Student: The target is a leucine-rich repeat domain-containing protein from Bacillota: MEETKREVLDVKDGNISKLNVSRGEDLAELYAQNNMLQELDLSANKKLKILECSGNPLRFIKAAAPGSDGMTLISLEAGRGGYVSLKLAPGVQQYNAEPDEGFEFDGWYDELGDRLCKDPVWNDTCGAGRTIVAWFRSK

The starting design is a 67-residue minibinder: QKLIIIKVFLKNATDEQIFEAIEIAAEIFNELAAQGIFVEIRLYSDDGNLFASPSPDPESLEELEEQ

Backbone model:
């Protein structure tokens, strides 16, 4: 009896507007670039090591990522005026913010309103789970 | 032209079969789009949850209507 565990899903350039992969508990690699996803919830995909989701109008991303004490949960949200993406790879946890036309990136903020980072491309090394919001401001 | 919606219900599908269906649906969408045929494909599991939907973008639908 042979069983196949799905570890890789490559759906880049698939014109996908909805994607629910929560049943893929063994998923290690997800390539979802260049779709029409507005949200992506990967909190159930705790073995995920590689994530590419650029080129989507994402305003909400949840993911499990390696932390200093095991797996941690990250929640990225986009405030009005732009989109976010998350890149995961071995040793990489990168947040990307892309402003809409007429907007510029203001910063990454925690839930308390403290600014955590001013760069739209942020390689986070903290390893702690948290909710992070990208804020944008009108030009 | 009117958008055709194809609903696919996967009965008793394993997790592997669900992911295979996503890959196949995206491939079918792109093959049809290359022939100028635009459909929306909606994949549902046993519990009625939509787990993937390859869909035409609004610009592609507008361009098709102008032909």
């Amino acid at each position: 009896m042979e069983e196949t565990k799905r570890e890789v899903l490559d759906v880049k350039d698939g014109n996908i507007s909805k994607l629910n992969v929560s049943r893929g508990e063994d998923l290690a690699e997800l390539y979802a670039q260049n779709n029409m996803l507005q949200e992506l919830d990967l909190s159930a995909n705790k073995k995920l090591k590689i994530l590419e989701c650029s080129g989507n109008p994402l305003r909400f991303i949840k993911a499990a990522a390696p932390g200093s004490d095991g797996m941690t949960l990250i929640s990225l949200e986009a405030g009005r005026g732009g989109y976010v993406s998350l890149k995961l790879a071995p040793g990489v946890q990168q947040y990307n913010a892309e402003p809409d036309e007429g907007f510029e990136f203001d910063g990454w903020y925690d839930e308390l309103g403290d600014r955590l980072c001013k760069d739209p491309v942020w390689n986070d090394t903290c390893g702690a789970g948290r909710t992070i919001v990208a804020w944008f401001r009108s030009k | 032209q009117k958008l055709i919606i194809i609903k696919v219900f996967l009965k008793n599908a394993t997790d592997e079969q669900i992911f295979e269906a996503i890959e196949i649906a995206a491939e079918i969408f792109n093959e049809l789009a290359a022939q100028g045929i635009f459909v929306e494909i909606r994949l549902y599991s046993d519990d009625g949850n939509l787990f993937a939907s390859p869909s035409p973008d609004p610009e592609s639908l507008e361009e098709l209507e102008e032909q």

How does it sit on the target?

Tutor: Every structure and effect on binding here is computed by a predictive model, not measured. The binder's first helix lies across the target from R6 and R23 to G14 and N15. Its third strand and the following loop make backbone hydrogen bonds along the target's N15 to N20.

Student: Take this claim: P56->I in the binder would impair recognition of the target. True?

Tutor: True, recognition is predicted to suffer greatly. P56, in the loop after the third strand, only grazes the target's N15 and M36, yet the mutant has no reliable docking arrangement. Those contacts explain little; proline's rigidity may hold the loop in shape.

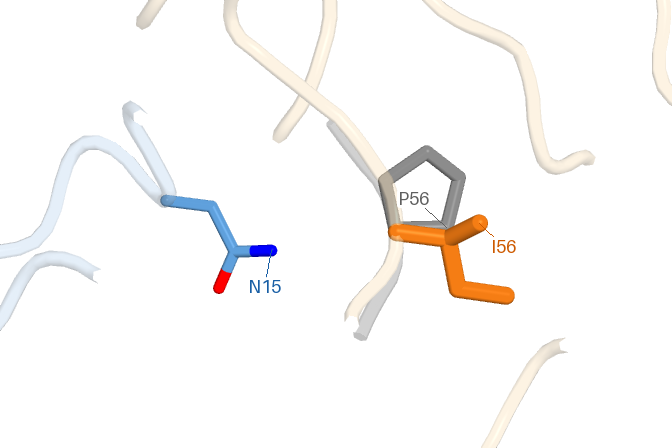
P56->I near target N15, with the old side chain gray, the new one orange and target residues blue. These views use one predicted model apiece and draw its polar contacts as dashes; the text follows the consensus of the predictions, so the two can differ.

Student: How does the P54->D mutant bind compared with the current lead, our starting design?

Tutor: Far more weakly, by prediction. P54, in the third strand, brushes the target's G14, N15 and I16. With aspartate, the model cannot place the binder with confidence. A negative charge may sit poorly near backbone carbonyls there.

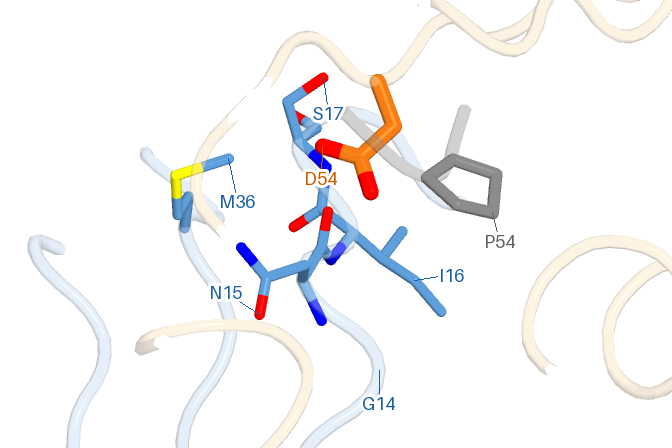
P54->D laid onto the earlier design's pose, with target G14, N15, I16, S17 and M36.

Student: Would binding be better or worse after E23->V?

Tutor: Much worse, the model suggests. The helix's E23 forms a salt bridge with target R6 and rests against target L9. Valine is short and uncharged, so it cannot keep that bridge, which may be why no dependable complex emerges.

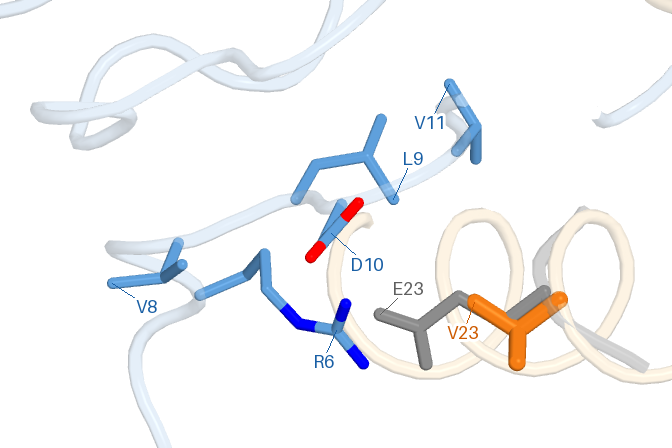
E23->V laid onto the earlier design's pose, with target R6 and V8 to V11.

Student: Suppose I say P54->K would impair recognition. Is that true?

Tutor: No, predicted recognition stays about steady. Lysine replaces proline's glancing contacts with a hydrogen bond to the target's G14 backbone, and binder S53 gains one to target S17. But the binder's I22, E23 and N30 lose contacts with the target's L19, L9 and D13, respectively. Gains and losses may cancel, and we keep proline.

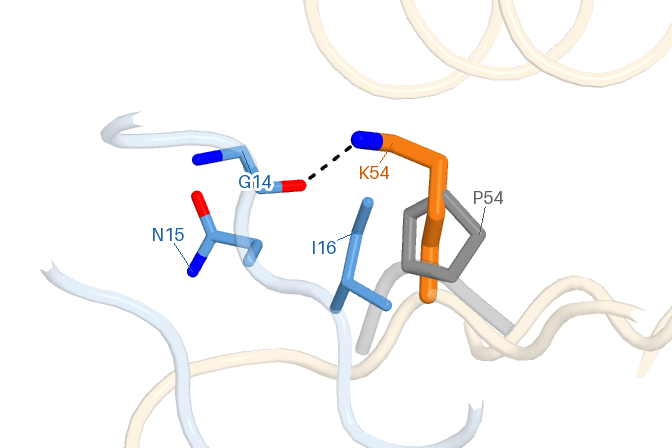
P54->K beside target G14, N15 and I16.

Student: Describe how F19->K compares with the current lead.

Tutor: It is expected to bind far more weakly. The helix's F19 nestles among the target's R6, L9, V21 and G24. Lysine would bring positive charge into a largely nonpolar patch beside an arginine, plausibly why the mutant finds no convincing position.

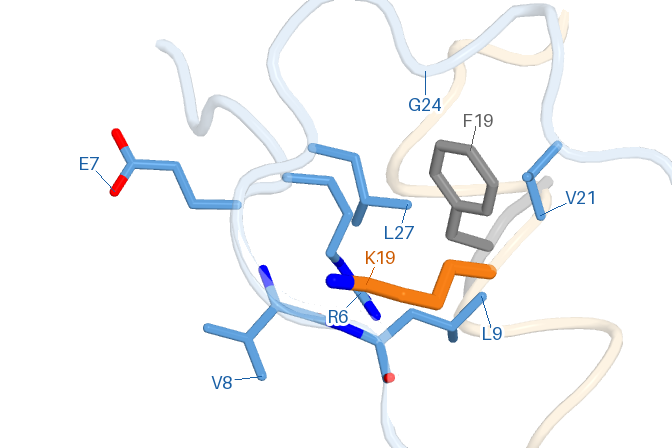
F19->K laid onto the earlier design's pose, with target R6 to L9, V21, G24 and L27.

Student: Better or worse with S53->H?

Tutor: Far worse in the prediction. S53, in the third strand, shares backbone hydrogen bonds with the target's S17 and K18 and lies against K18. With histidine the placement becomes uncertain, perhaps because the ring crowds the paired strands.

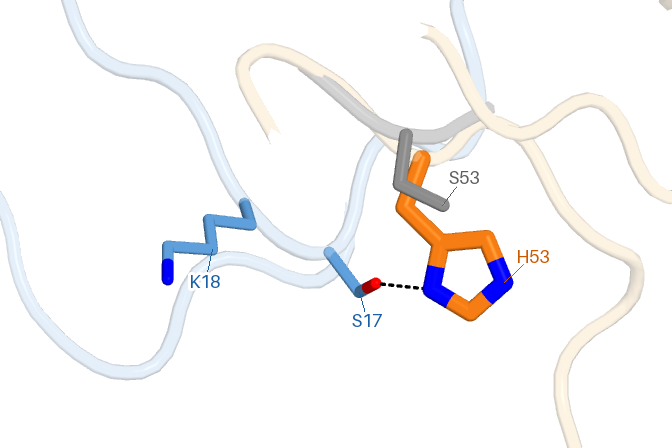
S53->H beside target S17 and K18.

Student: D15->A would impair recognition: true or false?

Tutor: True, and the predicted loss is large. The binder's D15, early in the helix, lies against target R23 and forms a salt bridge with it. Alanine has no charge to offer, and no trustworthy complex results, suggesting that this pair anchors the helix.

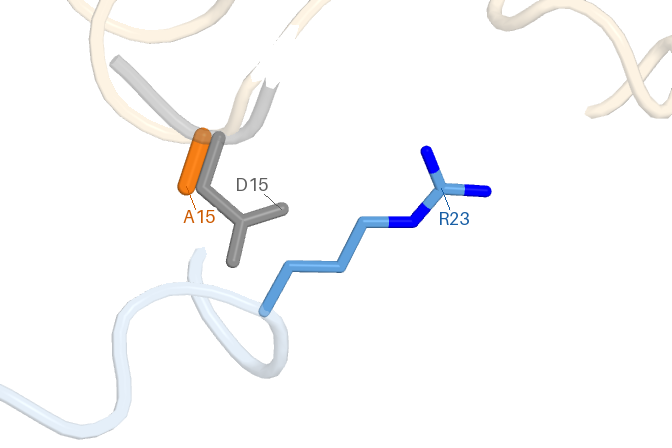
D15->A beside target R23.

Student: How does S55->R bind relative to the current lead?

Tutor: More weakly, as modelled. S55, just past the third strand, bonds through its backbone to target N15 and also hydrogen-bonds to target S17. Arginine keeps the backbone bonds but merely leans on the target's S17 and M36. That apparently fails to replace the lost hydrogen bond.

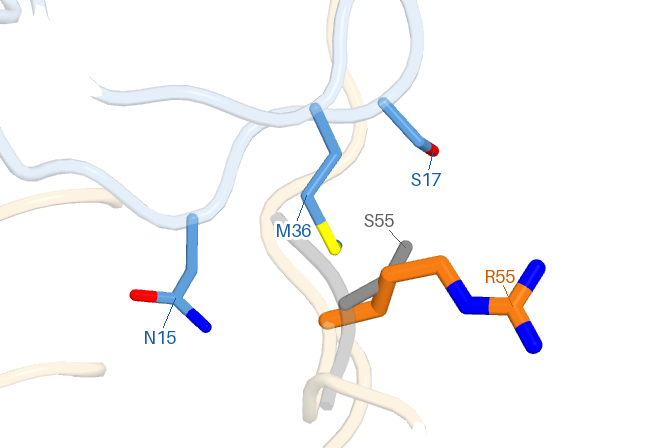
S55->R with target N15, S17 and M36.

Student: Would the design bind better or worse after A52->V?

Tutor: Much worse, according to the model. A52, in the third strand, only skims the target's K18 and L19, and the valine mutant cannot be docked reliably. Such light contact doesn't explain the loss, though there may be no room for a branched side chain.

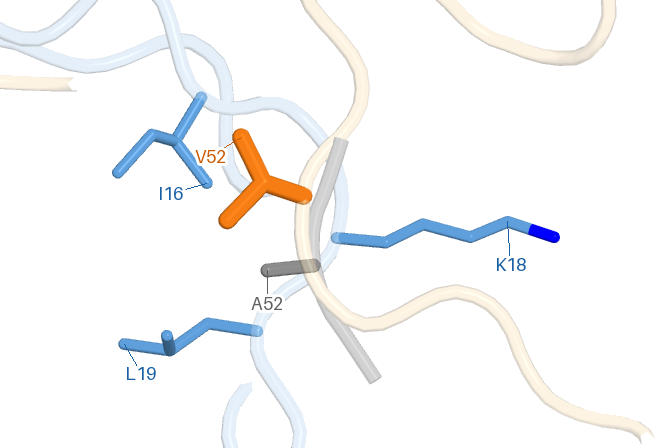
A52->V with target I16, K18 and L19.

Student: Is it true that D57->T would impair recognition?

Tutor: Yes, it is predicted to be impaired. The loop residue D57 hardly meets the target's N15 and M36, while threonine settles against M36. The added contact doesn't account for the decline; aspartate may help shape the binder's own loop.

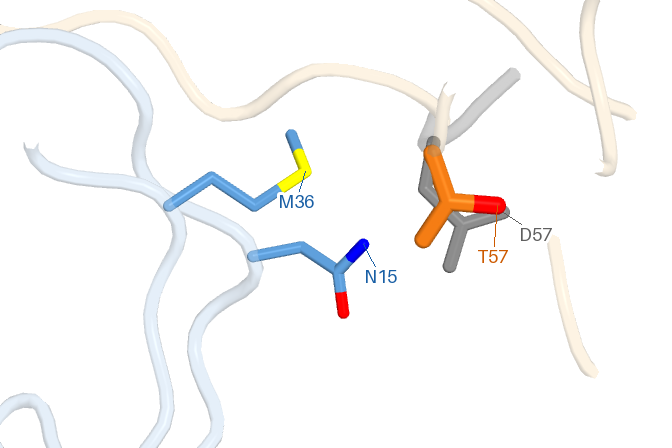
D57->T near target N15 and M36.

Student: Describe the P54->I mutant against the current lead.

Tutor: It is predicted to bind more tightly, and becomes the current lead. Where proline was only in light contact, isoleucine presses against target N15. Its strand-friendly shape may also help. The gain comes although the binder's I22, E23 and N30 lose the same contacts as with lysine here.

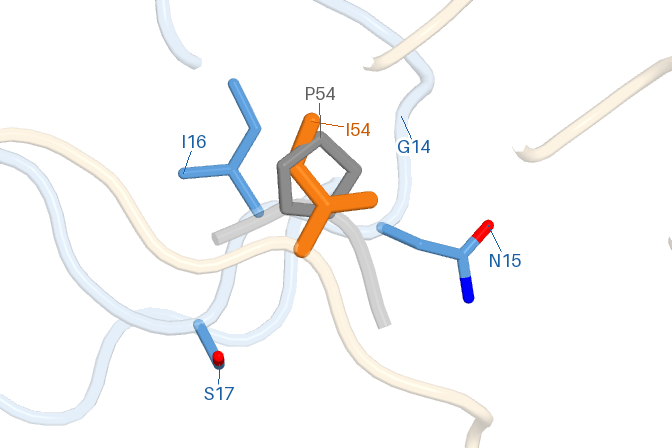
P54->I beside target G14, N15, I16 and S17.

Student: With I54 in place, is F19->I better or worse?

Tutor: Worse, the prediction says. Isoleucine still meets the target's R6, L9, V21 and G24. The binder's E16, I22 and E23 pick up contacts with the target's K5, L19 and L9, respectively, but E16 loses its salt bridge to target R6. The broader phenylalanine ring probably fills this patch better.

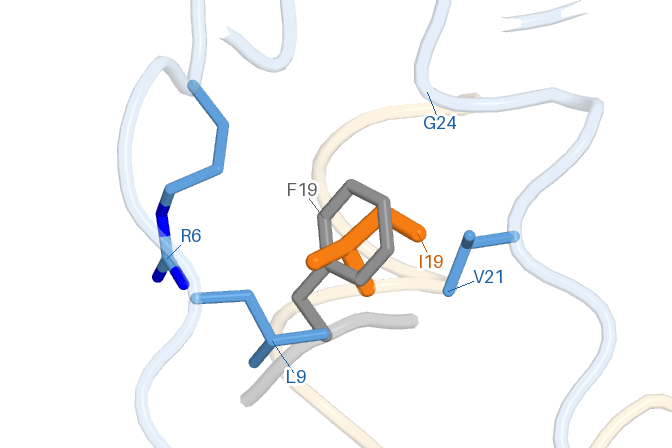
F19->I among target R6, L9, V21 and G24.

Student: Next claim: A26->I would impair recognition. True?

Tutor: Not true; predicted recognition improves. In the current lead, the helix's A26 has no consistent contact with the target. Isoleucine reaches the target's V11, G14 and I16, apparently filling a nonpolar gap. This mutant, carrying I26 and I54, becomes the current lead.

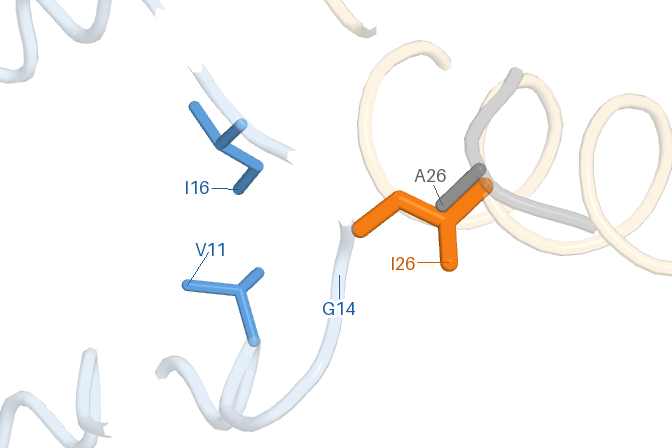
A26->I with target V11, G14 and I16.

Student: How does N49->E compare with that lead?

Tutor: It is expected to bind about as well. N49, in the loop before the third strand, makes no lasting target contact, whereas glutamate hydrogen-bonds to target N20. A bond at the edge may gain little over bonding to water. N49 stays.

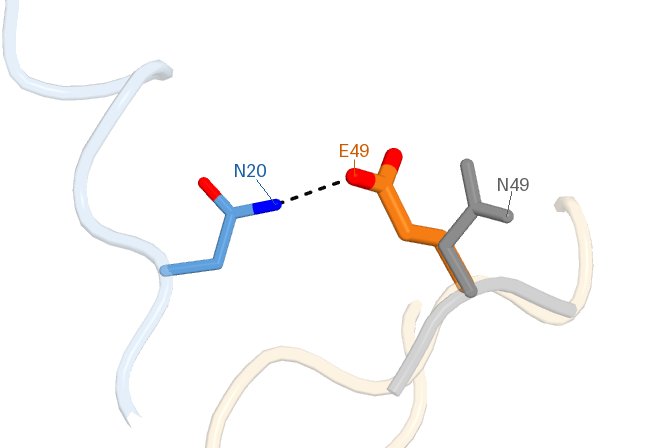
N49->E near target N20.

Student: Would binding be better or worse after S55->T?

Tutor: Neither; it should be similar, by prediction. Threonine preserves the backbone bonds to target N15 and the hydrogen bond to target S17. Beside the arginine result, that suggests a small hydroxyl side chain suits this position. We keep serine.

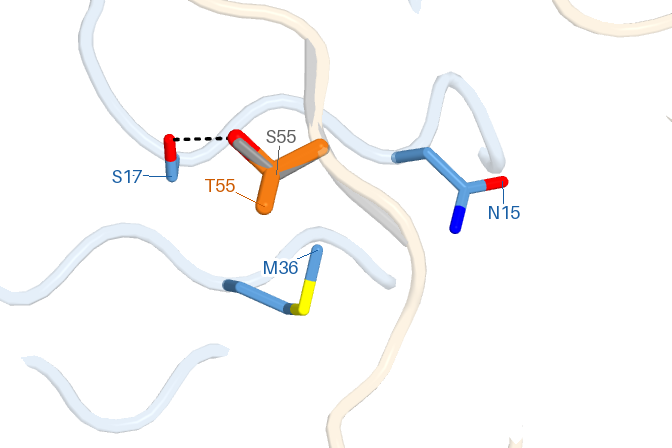
S55->T with target N15, S17 and M36.

Student: And the statement that E16->S would impair recognition?

Tutor: Not true; computed recognition holds roughly steady. The binder's E16, in the helix, lies against target R6 and forms a salt bridge with it, while serine just grazes the target's T4 and R6. The bridge seems dispensable, perhaps because binder E23 also pairs with R6. The current lead is unchanged.

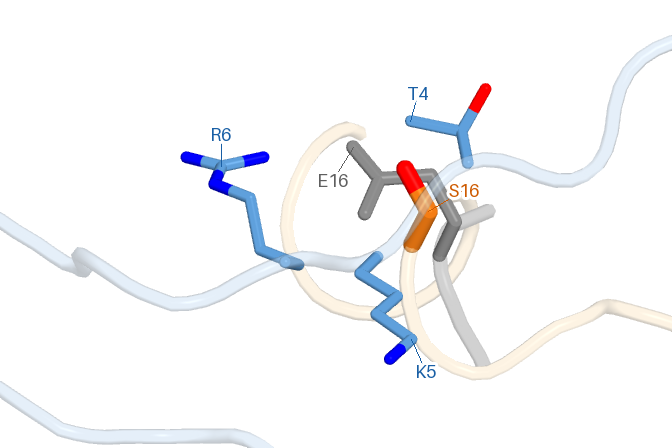
E16->S near target T4, K5 and R6.

Student: Describe how I26->H binds compared with the current lead.

Tutor: Far more weakly, in the model. Isoleucine touches the target's V11, G14 and I16, but histidine retains only G14. A flat, polar ring seems a poor match for those aliphatic side chains.

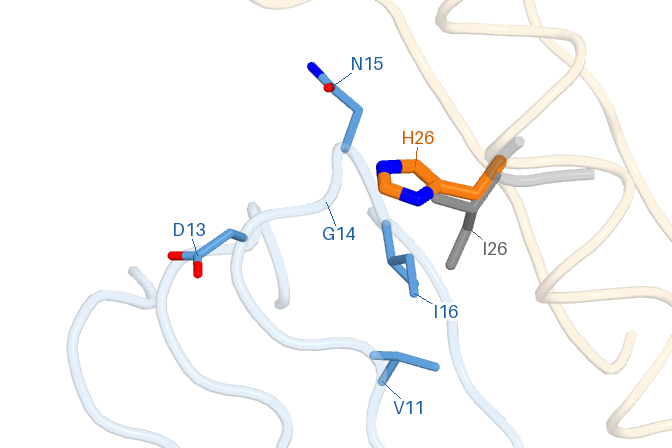
I26->H with target V11 and D13 to I16.

Student: Better or worse after I22->W?

Tutor: Much worse, the model predicts. The helix's I22 lightly touches the target's V11, I16 and L19. Tryptophan presses against these and target L9, but the binder's A13 loses its backbone hydrogen bond to target R23, E16 its close packing with target R6, and I26 its contact with target V11. The bulky ring probably wedges the helix away.

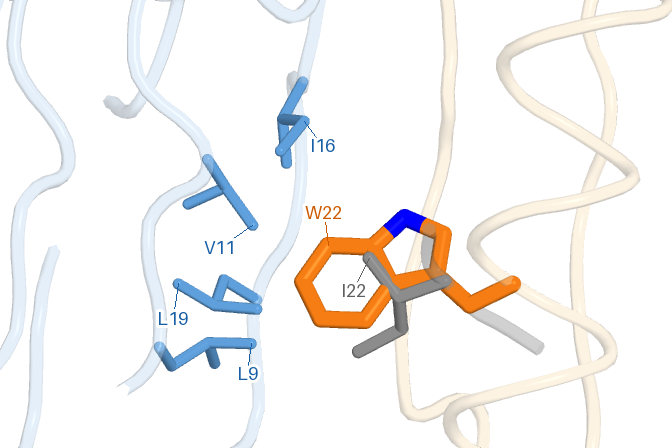
I22->W among target L9, V11, I16 and L19.

Student: Which design comes out best overall?

Tutor: The one with P54->I and A26->I. It is predicted to bind far better than the start, with a confidently modelled interface: QKLIIIKVFLKNATDEQIFEAIEIAIEIFNELAAQGIFVEIRLYSDDGNLFASISPDPESLEELEEQ

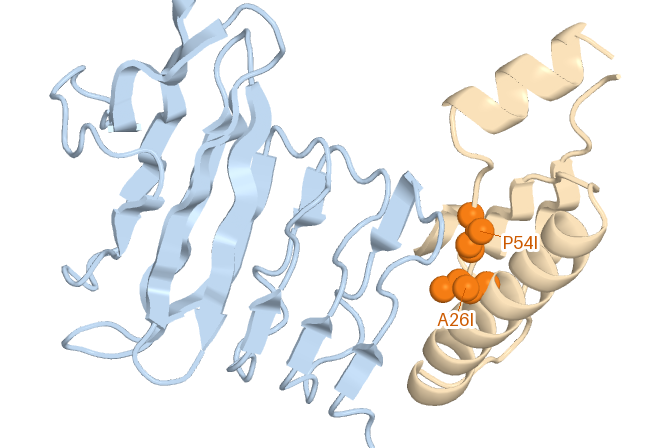
The final complex, with the target pale blue, the binder pale orange and side chains that differ from the start as orange spheres.

Student: So what does this target want from a binder?

Tutor: The predictions favor a helix with nonpolar contacts held by salt bridges. That means aromatic F19 against the target's R6, L9, V21 and G24, and aliphatic I26 against its V11, G14 and I16. The binder's acidic D15 and E23 should face the target's R23 and R6, while binder E16 is more negotiable.

They also favor backbone pairing through the binder's F51, S53 and S55, with small side chains at 52 and 53, isoleucine at 54, serine or threonine at 55, and P56 and D57 retained. They argue against lysine or isoleucine at binder position 19, tryptophan at 22, histidine at 26, aspartate at 54 and arginine at 55. Added bulk appears to help where it fills a gap without disturbing neighboring contacts.